# Antibody mutations against SUSD2

The target is human Sushi domain-containing protein 2 (SUSD2): RLASAFGDPHFVTFDGTNFTFNGRGEYVLLEAALTDLRVQARAQPGTMSNGTETRGTGLTAVAVQEGNSDVVEVRLANRTGGLEVLLNQEVLSFTEQSWMDLKGMFLSVAAGDRVSIMLASGAGLEVSVQGPFLSVSVLLPEKFLTHTHGLLGTLNNDPTDDFTLHSGRVLPPGTSPQELFLFGANWTVHNASSL

The starting antibody Fv, numbered sequentially along each chain, is: VH: QVTLVESGGGVVQPGRSLRLSCAFSGFSLSTLGLLVGWIRQAPGKGLEWVAEINYQDEKRYNPALKSRFTISRDNSKNTLYLQMNSLRAEDTAVYFCARDRFYVSSGWAFDIWGQGTTVTVSS VL: DIQMTQSPSFLSASVGDRVSITCKASQGISSYVAWYQQKPGKAPKLLIYDASTLQSGVPDRFSGSGSGTDFTLTISSLQPEDFATYYCQQLHRYPLTFGQGTKLEIK

Folding the sequences together gives this model.
């Protein structure tokens, strides 16, 4: 099942719910206790190729860890328009080969502007450059059914509970724009939980 | 009913300072996703964006004015401020405060405006 | 900075006419455009946001179109109360900028 986040930033949950949350900070995209999978993203204003700052926010970095795997971060490279990949906070080089087999995950890089990550669970991430921001896609195998939380929603074939807060409280369908900001802000990453 | 009311305009000499206020009724400045700002209009001229501030206290300025103007807010008084220093004749204008539809994904625009307060800078 | 250039600066037309006002951005701004109406001595009033979406309470004779760099505000059947100055604004990138305005007079 696929979920995505792109643009300023627009989210499509695993069950197909669409929403926009123009937050600034670090947010939980996905947590799945089944494999101790955690995906976090940074949202901030973007810088266009001509140096101007966008009014809205979008994703500029994403980080992932599953269980005791390495921690991988993919972020926009400064002014070059490509991506940097960090392994445990150190920048990786793909000049000699376009892939790496890491602890608990496999990375591949295409053209410096697309990064694919395959996790031991079979979960996958694809990160690409889209204007001043990242586009992120997350693919989960069927075993994650009923096991996800965060901004990308619950994977249970029921879109009506995709706006589930950290506490377990569910915001109803037809949630107002103000309540959507509450949902987004509720999934803020705090310093102790940051990858 | 949502209303915005500006105050603090007047006649001042060049080089002096003024602080404009914008009082909000019918909604709170602490509203999640809120963005408010100042737009000015010199006599017989068009609209010029001055500055804006969002619910996270992030501020953005017209670069031509950034060195002299400061936007701020006081959520306990539900009031937006514009501090204008080192005023010049070209700062003579009607100053409007306005609210953006910021928390709606596809519809940014200033949808609610105050009536404006007039600042005249002359000797 | 993104320059918004409105055309024409001045327009005179009769009641019932169809009129159009254009706005050209110096760089691509997607659909992040608003249109405002301003009458003398009054604050601007929002007409159109997101290039083509009509604000609540605005008569449906107003419409907006365009994306990227070229945008148009259209009044399909001009009414006497439409005498005003019209402004476009881009909200895509800082600093936010307005067009110079189009003054519409009714014959």
């Amino acid at each position: 099942r696929l979920a995505s986040a792109f643009g300023d930033p627009h989210f499509v949950t695993f069950d197909g719910t669409n929403f926009t949350f123009n937050g600034r900070g670090e947010y939980v995209l996905l947590e799945a206790a089944l494999t101790d999978l955690r995906v976090q993203a940074r949202a901030q204003p973007g810088t266009m190729s001509n140096g101007t700052e966008t009014r809205g926010t979008g994703l500029t970095a994403v980080a992932v860890q599953e269980g005791n795997s390495d921690v991988v971060e993919v972020r926009l490279a400064n002014r070059t328009g490509g991506l940097e990949v960090l392994l445990n906070q150190e920048v990786l080089s793909f000049t000699e080969q376009s892939w790496m087999d890491l602890k608990g995950m496999f990375l591949s890089v295409a053209a410096g502007d697309r990064v694919s990550i395959m996790l031991a669970s079979g979960a996958g991430l694809e990160v690409s450059v889209q204007g001043p921001f990242l586009s992120v896609s997350v693919l989960l195998p069927e075993k994650f059914l009923t096991h996800t939380h965060g901004l990308l929603g619950t994977l249970n074939n029921d879109p009506t509970d995709d706006f589930t807060l950290h506490s377990g409280r569910v915001l109803p369908p037809g949630t107002s724009p103000q309540e959507l900001f509450l949902f987004g802000a509720n999934w803020t990453v705090h310093n102790a939980s940051s990858l | 009913q949502v209303t915005l009311v500006e105050s603090g305009g007047g006649v001042v000499q060049p080089g002096r300072s003024l602080r404009l206020s914008c009082a909000f009724s019918g909604f709170s400045l602490s509203t999640l996703g809120l963005l408010v700002g100042w737009i000015r209009q010199a006599p017989g001229k068009g609209l010029e964006w001055v500055a804006e501030i969002n619910y996270q206290d992030e501020k953005r300025y017209n670069p031509a004015l950034k060195s002299r103007f400061t936007i701020s807010r006081d959520n306990s008084k539900n009031t937006l401020y514009l501090q204008m220093n080192s005023l010049r004749a070209e700062d003579t204008a009607v100053y409007f405060c306005a609210r953006d539809r910021f928390y709606v994904s596809s519809g940014w625009a200033f949808d609610i405006w105050g009536q404006g307060t007039t600042v005249t800078v002359s000797s | 900075d993104i320059q918004m250039t409105q055309s024409p600066s001045f327009l005179s037309a009769s009641v019932g006419d169809r009129v159009s006002i254009t706005c050209k951005a110096s760089q691509g701004i997607s659909s992040y455009v608003a249109w405002y109406q301003q009458k003398p001595g009054k604050a601007p009033k929002l007409l159109i946001y997101d290039a083509s979406t009509l604000q609540s309470g605005v008569p449906d004779r107003f419409s907006g179109s365009g994306s990227g760099t070229d945008f148009t505000l259209t009044i399909s059947s001009l009414q006497p109360e439409d005498f005003a100055t019209y402004y476009c604004q881009q909200l895509h990138r800082y600093p936010l900028t307005f067009g110079q305005g189009t003054k519409l007079e009714i014959k």

All structures and binding effects described here are computed predictions, and none has been measured.

1. What does heavy S105Q do to the starting design? Predicted affinity is probably lower. In CDR-H3, the serine rests against target T20, whereas the longer glutamine reaches target P177 and L180. New hydrogen bonds form elsewhere, but heavy Y103 and V104 lose their packing against target F181 and P177, which may outweigh the gains. The starting design remains the parent, the best so far and the base for the next step.

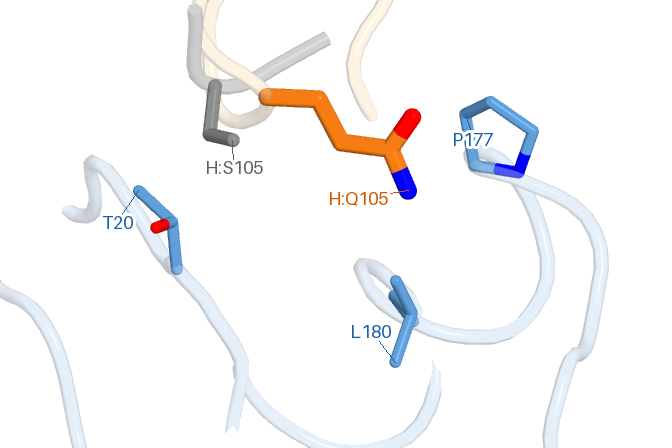
Heavy S105Q is shown with the old side chain in gray, the new one in orange, and target T20, P177 and L180 in blue. Only one of the repeated predictions is pictured each time, with dashes for its possible hydrogen bonds; the text goes by what most predictions agree on, which may be fewer bonds.

2. Does an acid in CDR-H1, heavy L35E, help? No, this variant is predicted to bind more weakly, and the parent stays. The leucine lies against target R55, while the glutamate forms salt bridges with both target R24 and R55. The charges match, but heavy L32 and Y103 come away from target F181. Although heavy F102 picks up that ring, the rearrangement may cost more than the bridges return.

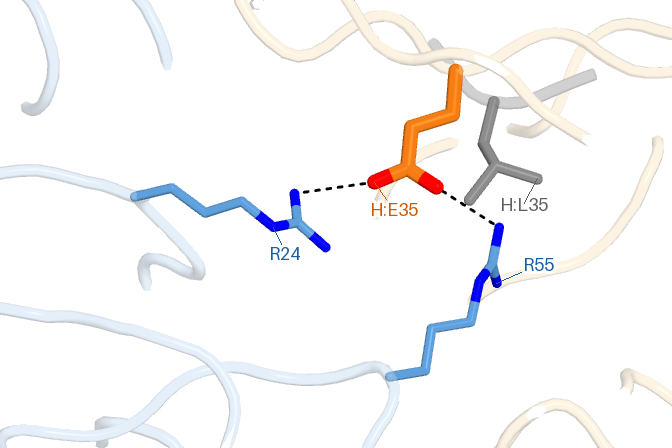
Heavy L35E is shown beside target R24 and R55.

3. How does heavy L35K/light L91Y fare? The calculation strongly disfavors it, so neither mutation is kept. Both leucines, in CDR-H1 and CDR-L3, touch target R55 in the parent, and the variant cannot be placed reliably on the target. Lysine might repel the arginine and tyrosine might crowd it, but this step cannot separate the two.

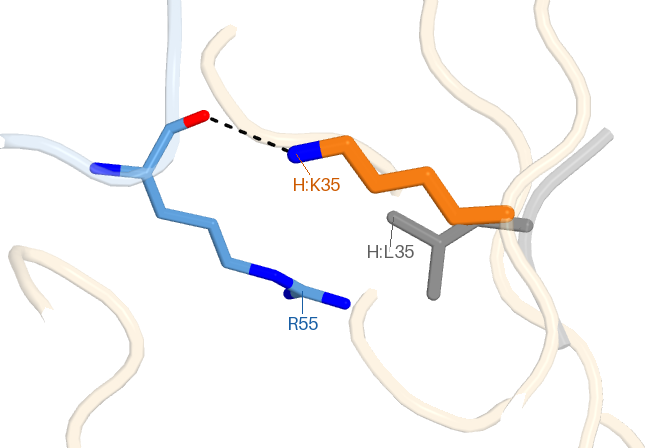
Heavy L35K is shown with target R55.

4. What about heavy L35D/N54W? Predicted affinity is higher, and this becomes the parent. The aspartate replaces leucine's packing with salt bridges to target R24 and R55. In CDR-H2, the asparagine has no consistent partner, while the tryptophan lays its broad ring against target R24 and P45. Target R24 also loses its bridge to heavy E58, escapes the like charge of heavy R60 and meets heavy F102. Either mutation could supply the gain, and step 2 warns that salt bridges from heavy position 35 are no guarantee.

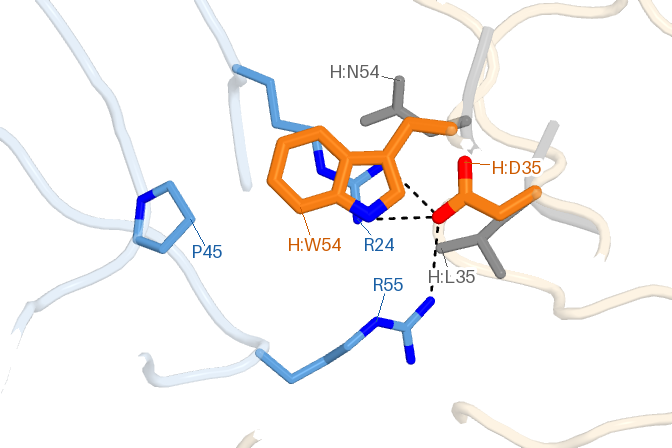
Heavy L35D/N54W is shown near target R24, P45 and R55, with the old binder overlaid on the new pose.

5. What follows from reversing a CDR-H2 charge with heavy R60E? Predicted affinity is much lower, so the arginine stays. It packs against target E53 and forms a salt bridge with it. The variant yields no dependable binding geometry, plausibly because an attraction becomes a repulsion between two acids.

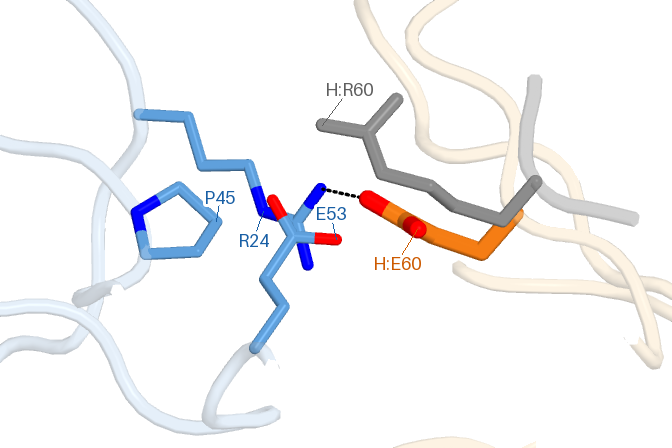
Heavy R60E is shown with target R24, P45 and E53.

6. Is heavy D35L/R60H an improvement? No, it is predicted to bind far more weakly and is dropped. Its position on the target is uncertain, but leucine cannot keep the aspartate's bridges to target R24 and R55, and the shorter, mostly neutral histidine is a poor substitute for arginine beside target E53. Either loss could be responsible.

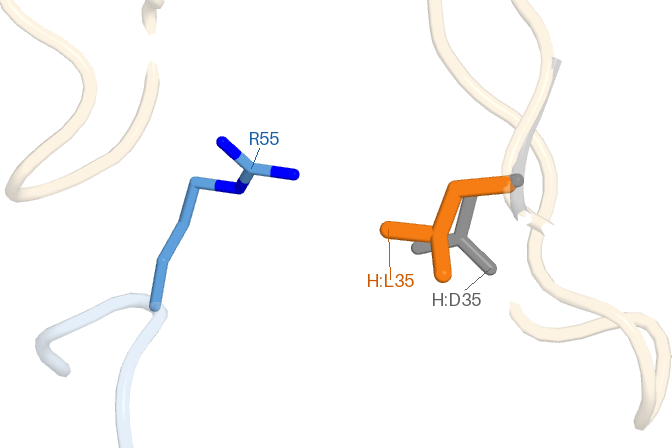
Heavy D35L is shown beside target R55, with the old binder superimposed on the new pose.

7. How does CDR-H1 respond to heavy G33K? The mutation is strongly disfavored by the calculation, and the parent is unchanged. The glycine only grazes target F181, and no reliable complex emerges with lysine. That faint contact explains little, though the loop may need glycine's small size or backbone flexibility.

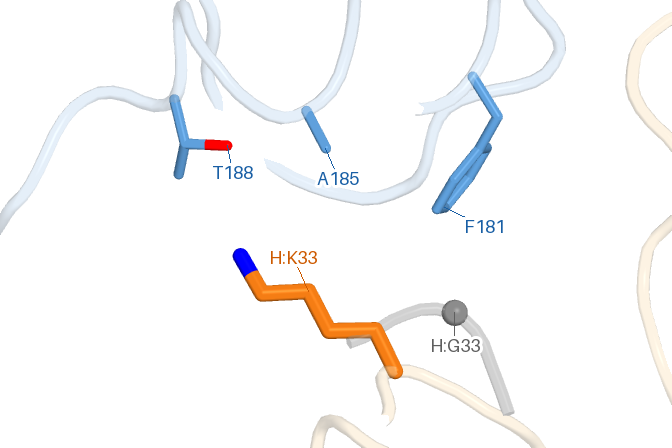
Heavy G33K is shown near target F181, A185 and T188, with the old binder overlaid on the new pose.

8. What happens with heavy F102S/light Y94K? Predicted affinity falls sharply, and the pair is set aside. In the parent, the CDR-H3 phenylalanine contacts target N22, R24, R55 and F181. The CDR-L3 tyrosine packs against and hydrogen-bonds to target R55, while its backbone pairs with that of target E53. The variant has no trustworthy pose, and the loss of either ring could be the cause.

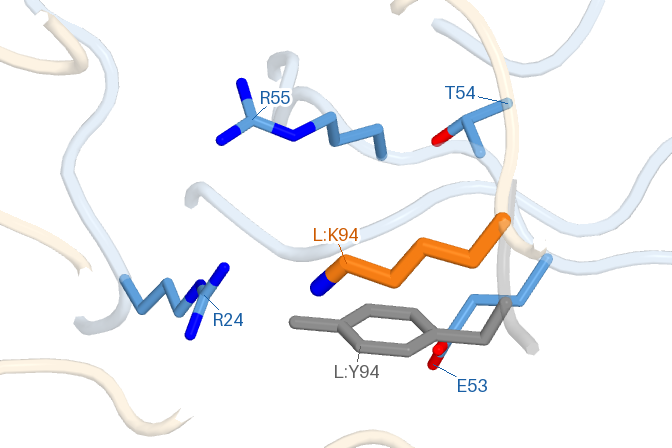
Light Y94K is shown among target R24, E53, T54 and R55.

9. And with heavy F102Y/light R93S? This variant is predicted to bind more tightly and becomes the parent. Tyrosine keeps the phenylalanine's packing and, now carrying a hydroxyl, adds hydrogen bonds to the backbone of target N22 and R55. In CDR-L3, the arginine leans on target M48, whereas serine only brushes that loop. Light H92 takes up the packing, and light Q27 gains a hydrogen bond to target N50. The tyrosine's new bonds are an appealing explanation, but either mutation may contribute.

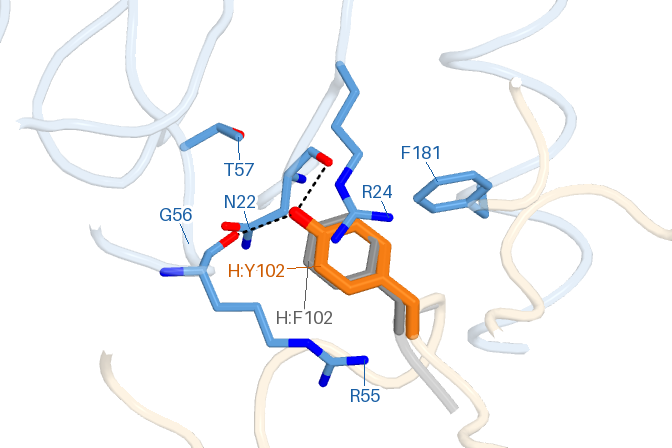
Heavy F102Y is shown with target N22, R24, R55 and F181.

10. What does light Y94K do alone? Predicted affinity is about the same, so the parent keeps its tyrosine. The backbone hydrogen bond to target E53 survives, and a salt bridge to that residue replaces ring packing along target E53, T54 and R55. Heavy D35 and E52 lose their bridges to target R55, so gains and losses may cancel. This points to heavy F102S as the likelier problem in step 8, although the parents differ.

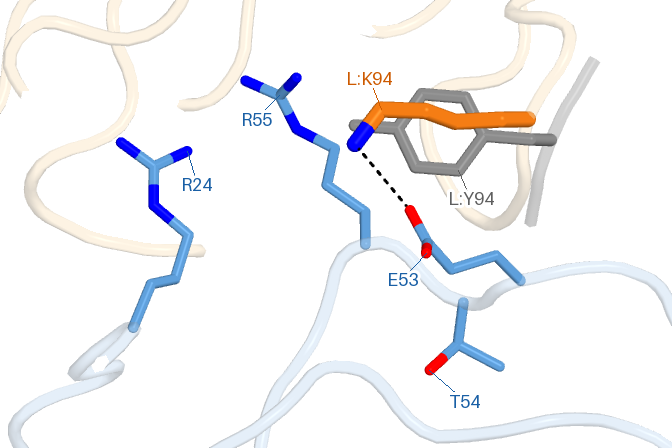
Light Y94K is shown next to target R24, E53, T54 and R55.

11. Does a larger CDR-H1 residue, heavy L34W, help? Yes, the calculation favors it, and it is carried forward. The leucine makes no lasting target contact, and the tryptophan merely skims target Q178, so direct contact hardly explains the gain. The effect may be indirect: heavy Q56 adds a hydrogen bond to target R24, the backbone of heavy R101 bonds to target R55, and heavy V104 meets target P177. Meanwhile, heavy D35 gives up its bridge to target R55.

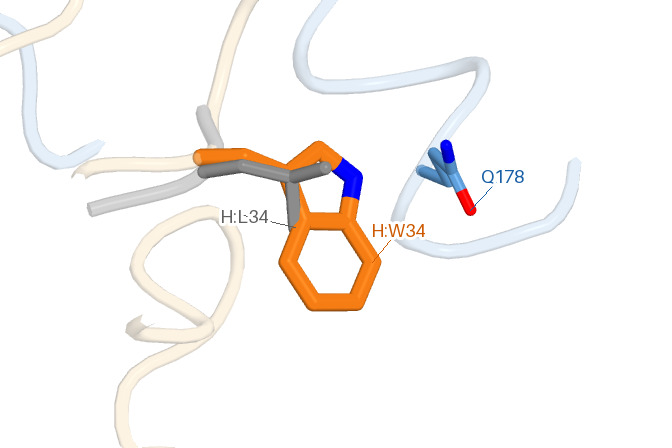
Heavy L34W is shown beside target Q178.

12. Where does heavy D35W/W54Q lead? It leads to much lower predicted affinity, and the parent stands. The tryptophan at heavy position 35 makes only glancing contact with target R24 and R55, in place of a salt bridge to R24. The glutamine finds no steady partner where the old ring covers that same arginine. Weakening both holds on target R24 probably accounts for the drop.

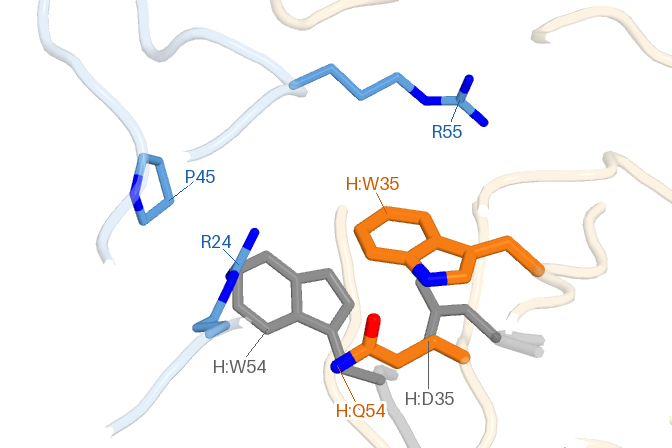
Heavy D35W/W54Q is shown with target R24, P45 and R55.

13. Can an acid and a ring trade places in CDR-H2, as in heavy E52Y/W54E? The result is predicted to bind far more weakly and is not kept. The tyrosine offers only packing where heavy E52 has a salt bridge to target R55. The new glutamate still touches target R24 and adds a bridge to it, but heavy Q56 and R101 lose hydrogen bonds to these arginines. The placement of acids and rings seems to matter, though neither mutation is isolated.

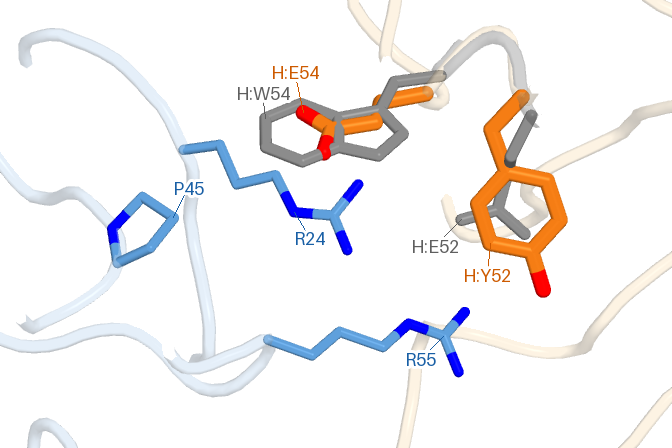
Heavy E52Y/W54E is shown near target R24, P45 and R55.

14. How does heavy D35E/Q56W compare? It is heavily disfavored by the calculation, leaving the parent in place. Despite having the same charge, the longer glutamate loses the bridge to target R24 and scarcely reaches target R55. In CDR-H2, tryptophan still lies against target R24 but lacks the glutamine's hydrogen bonds to its backbone and side chain. Either loss of polar contact could explain the result.

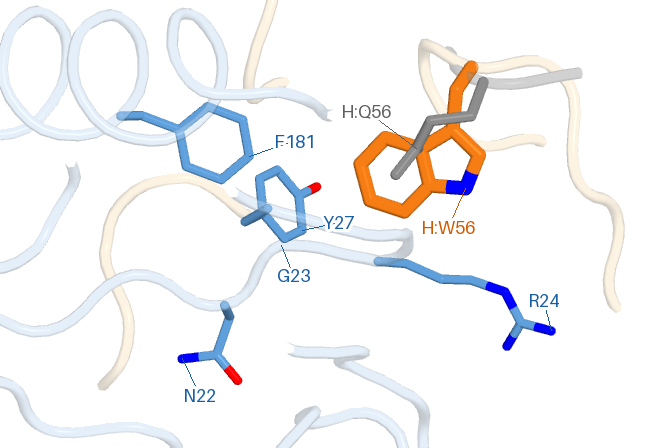
Heavy Q56W is shown with target N22, G23, R24, Y27 and F181.

The best design overall comes from step 11 and carries heavy L34W/L35D/N54W/F102Y and light R93S. Its predicted affinity is far higher than that of the start, and its sequence is: VH: QVTLVESGGGVVQPGRSLRLSCAFSGFSLSTLGWDVGWIRQAPGKGLEWVAEIWYQDEKRYNPALKSRFTISRDNSKNTLYLQMNSLRAEDTAVYFCARDRYYVSSGWAFDIWGQGTTVTVSS VL: DIQMTQSPSFLSASVGDRVSITCKASQGISSYVAWYQQKPGKAPKLLIYDASTLQSGVPDRFSGSGSGTDFTLTISSLQPEDFATYYCQQLHSYPLTFGQGTKLEIK

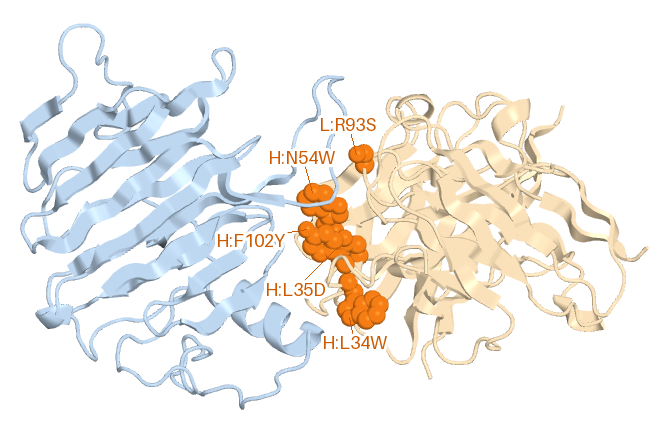
The whole final complex shows the target in pale blue, the binder in pale orange and the side chains that differ from the start as orange spheres.

Against SUSD2, the predictions favor a binder that surrounds the target's loop arginines, R24 and R55, with well-placed acids and aromatic rings. Target R24 takes a short acid at heavy 35, tryptophan at heavy 54 and a hydrogen-bonding glutamine at heavy 56. Target R55 takes the acids heavy E52 and D100, with packing from heavy W108 and light L91, while heavy Y102 spans both arginines. Many of these preferences rest on paired mutations or on contacts alone.

Single mutations support arginine at heavy 60 opposite target E53, glycine at heavy 33 and tryptophan at heavy 34. Heavy Y55, Y103 and V104 provide hydrophobic cover for the target helix around P177 and F181, and light 94, which bonds through its backbone, accepts tyrosine or lysine. The predictions argue against an acid facing target E53, glutamate at heavy 35, lysine at heavy 33, and combinations that strip rings or polar partners from the two arginines.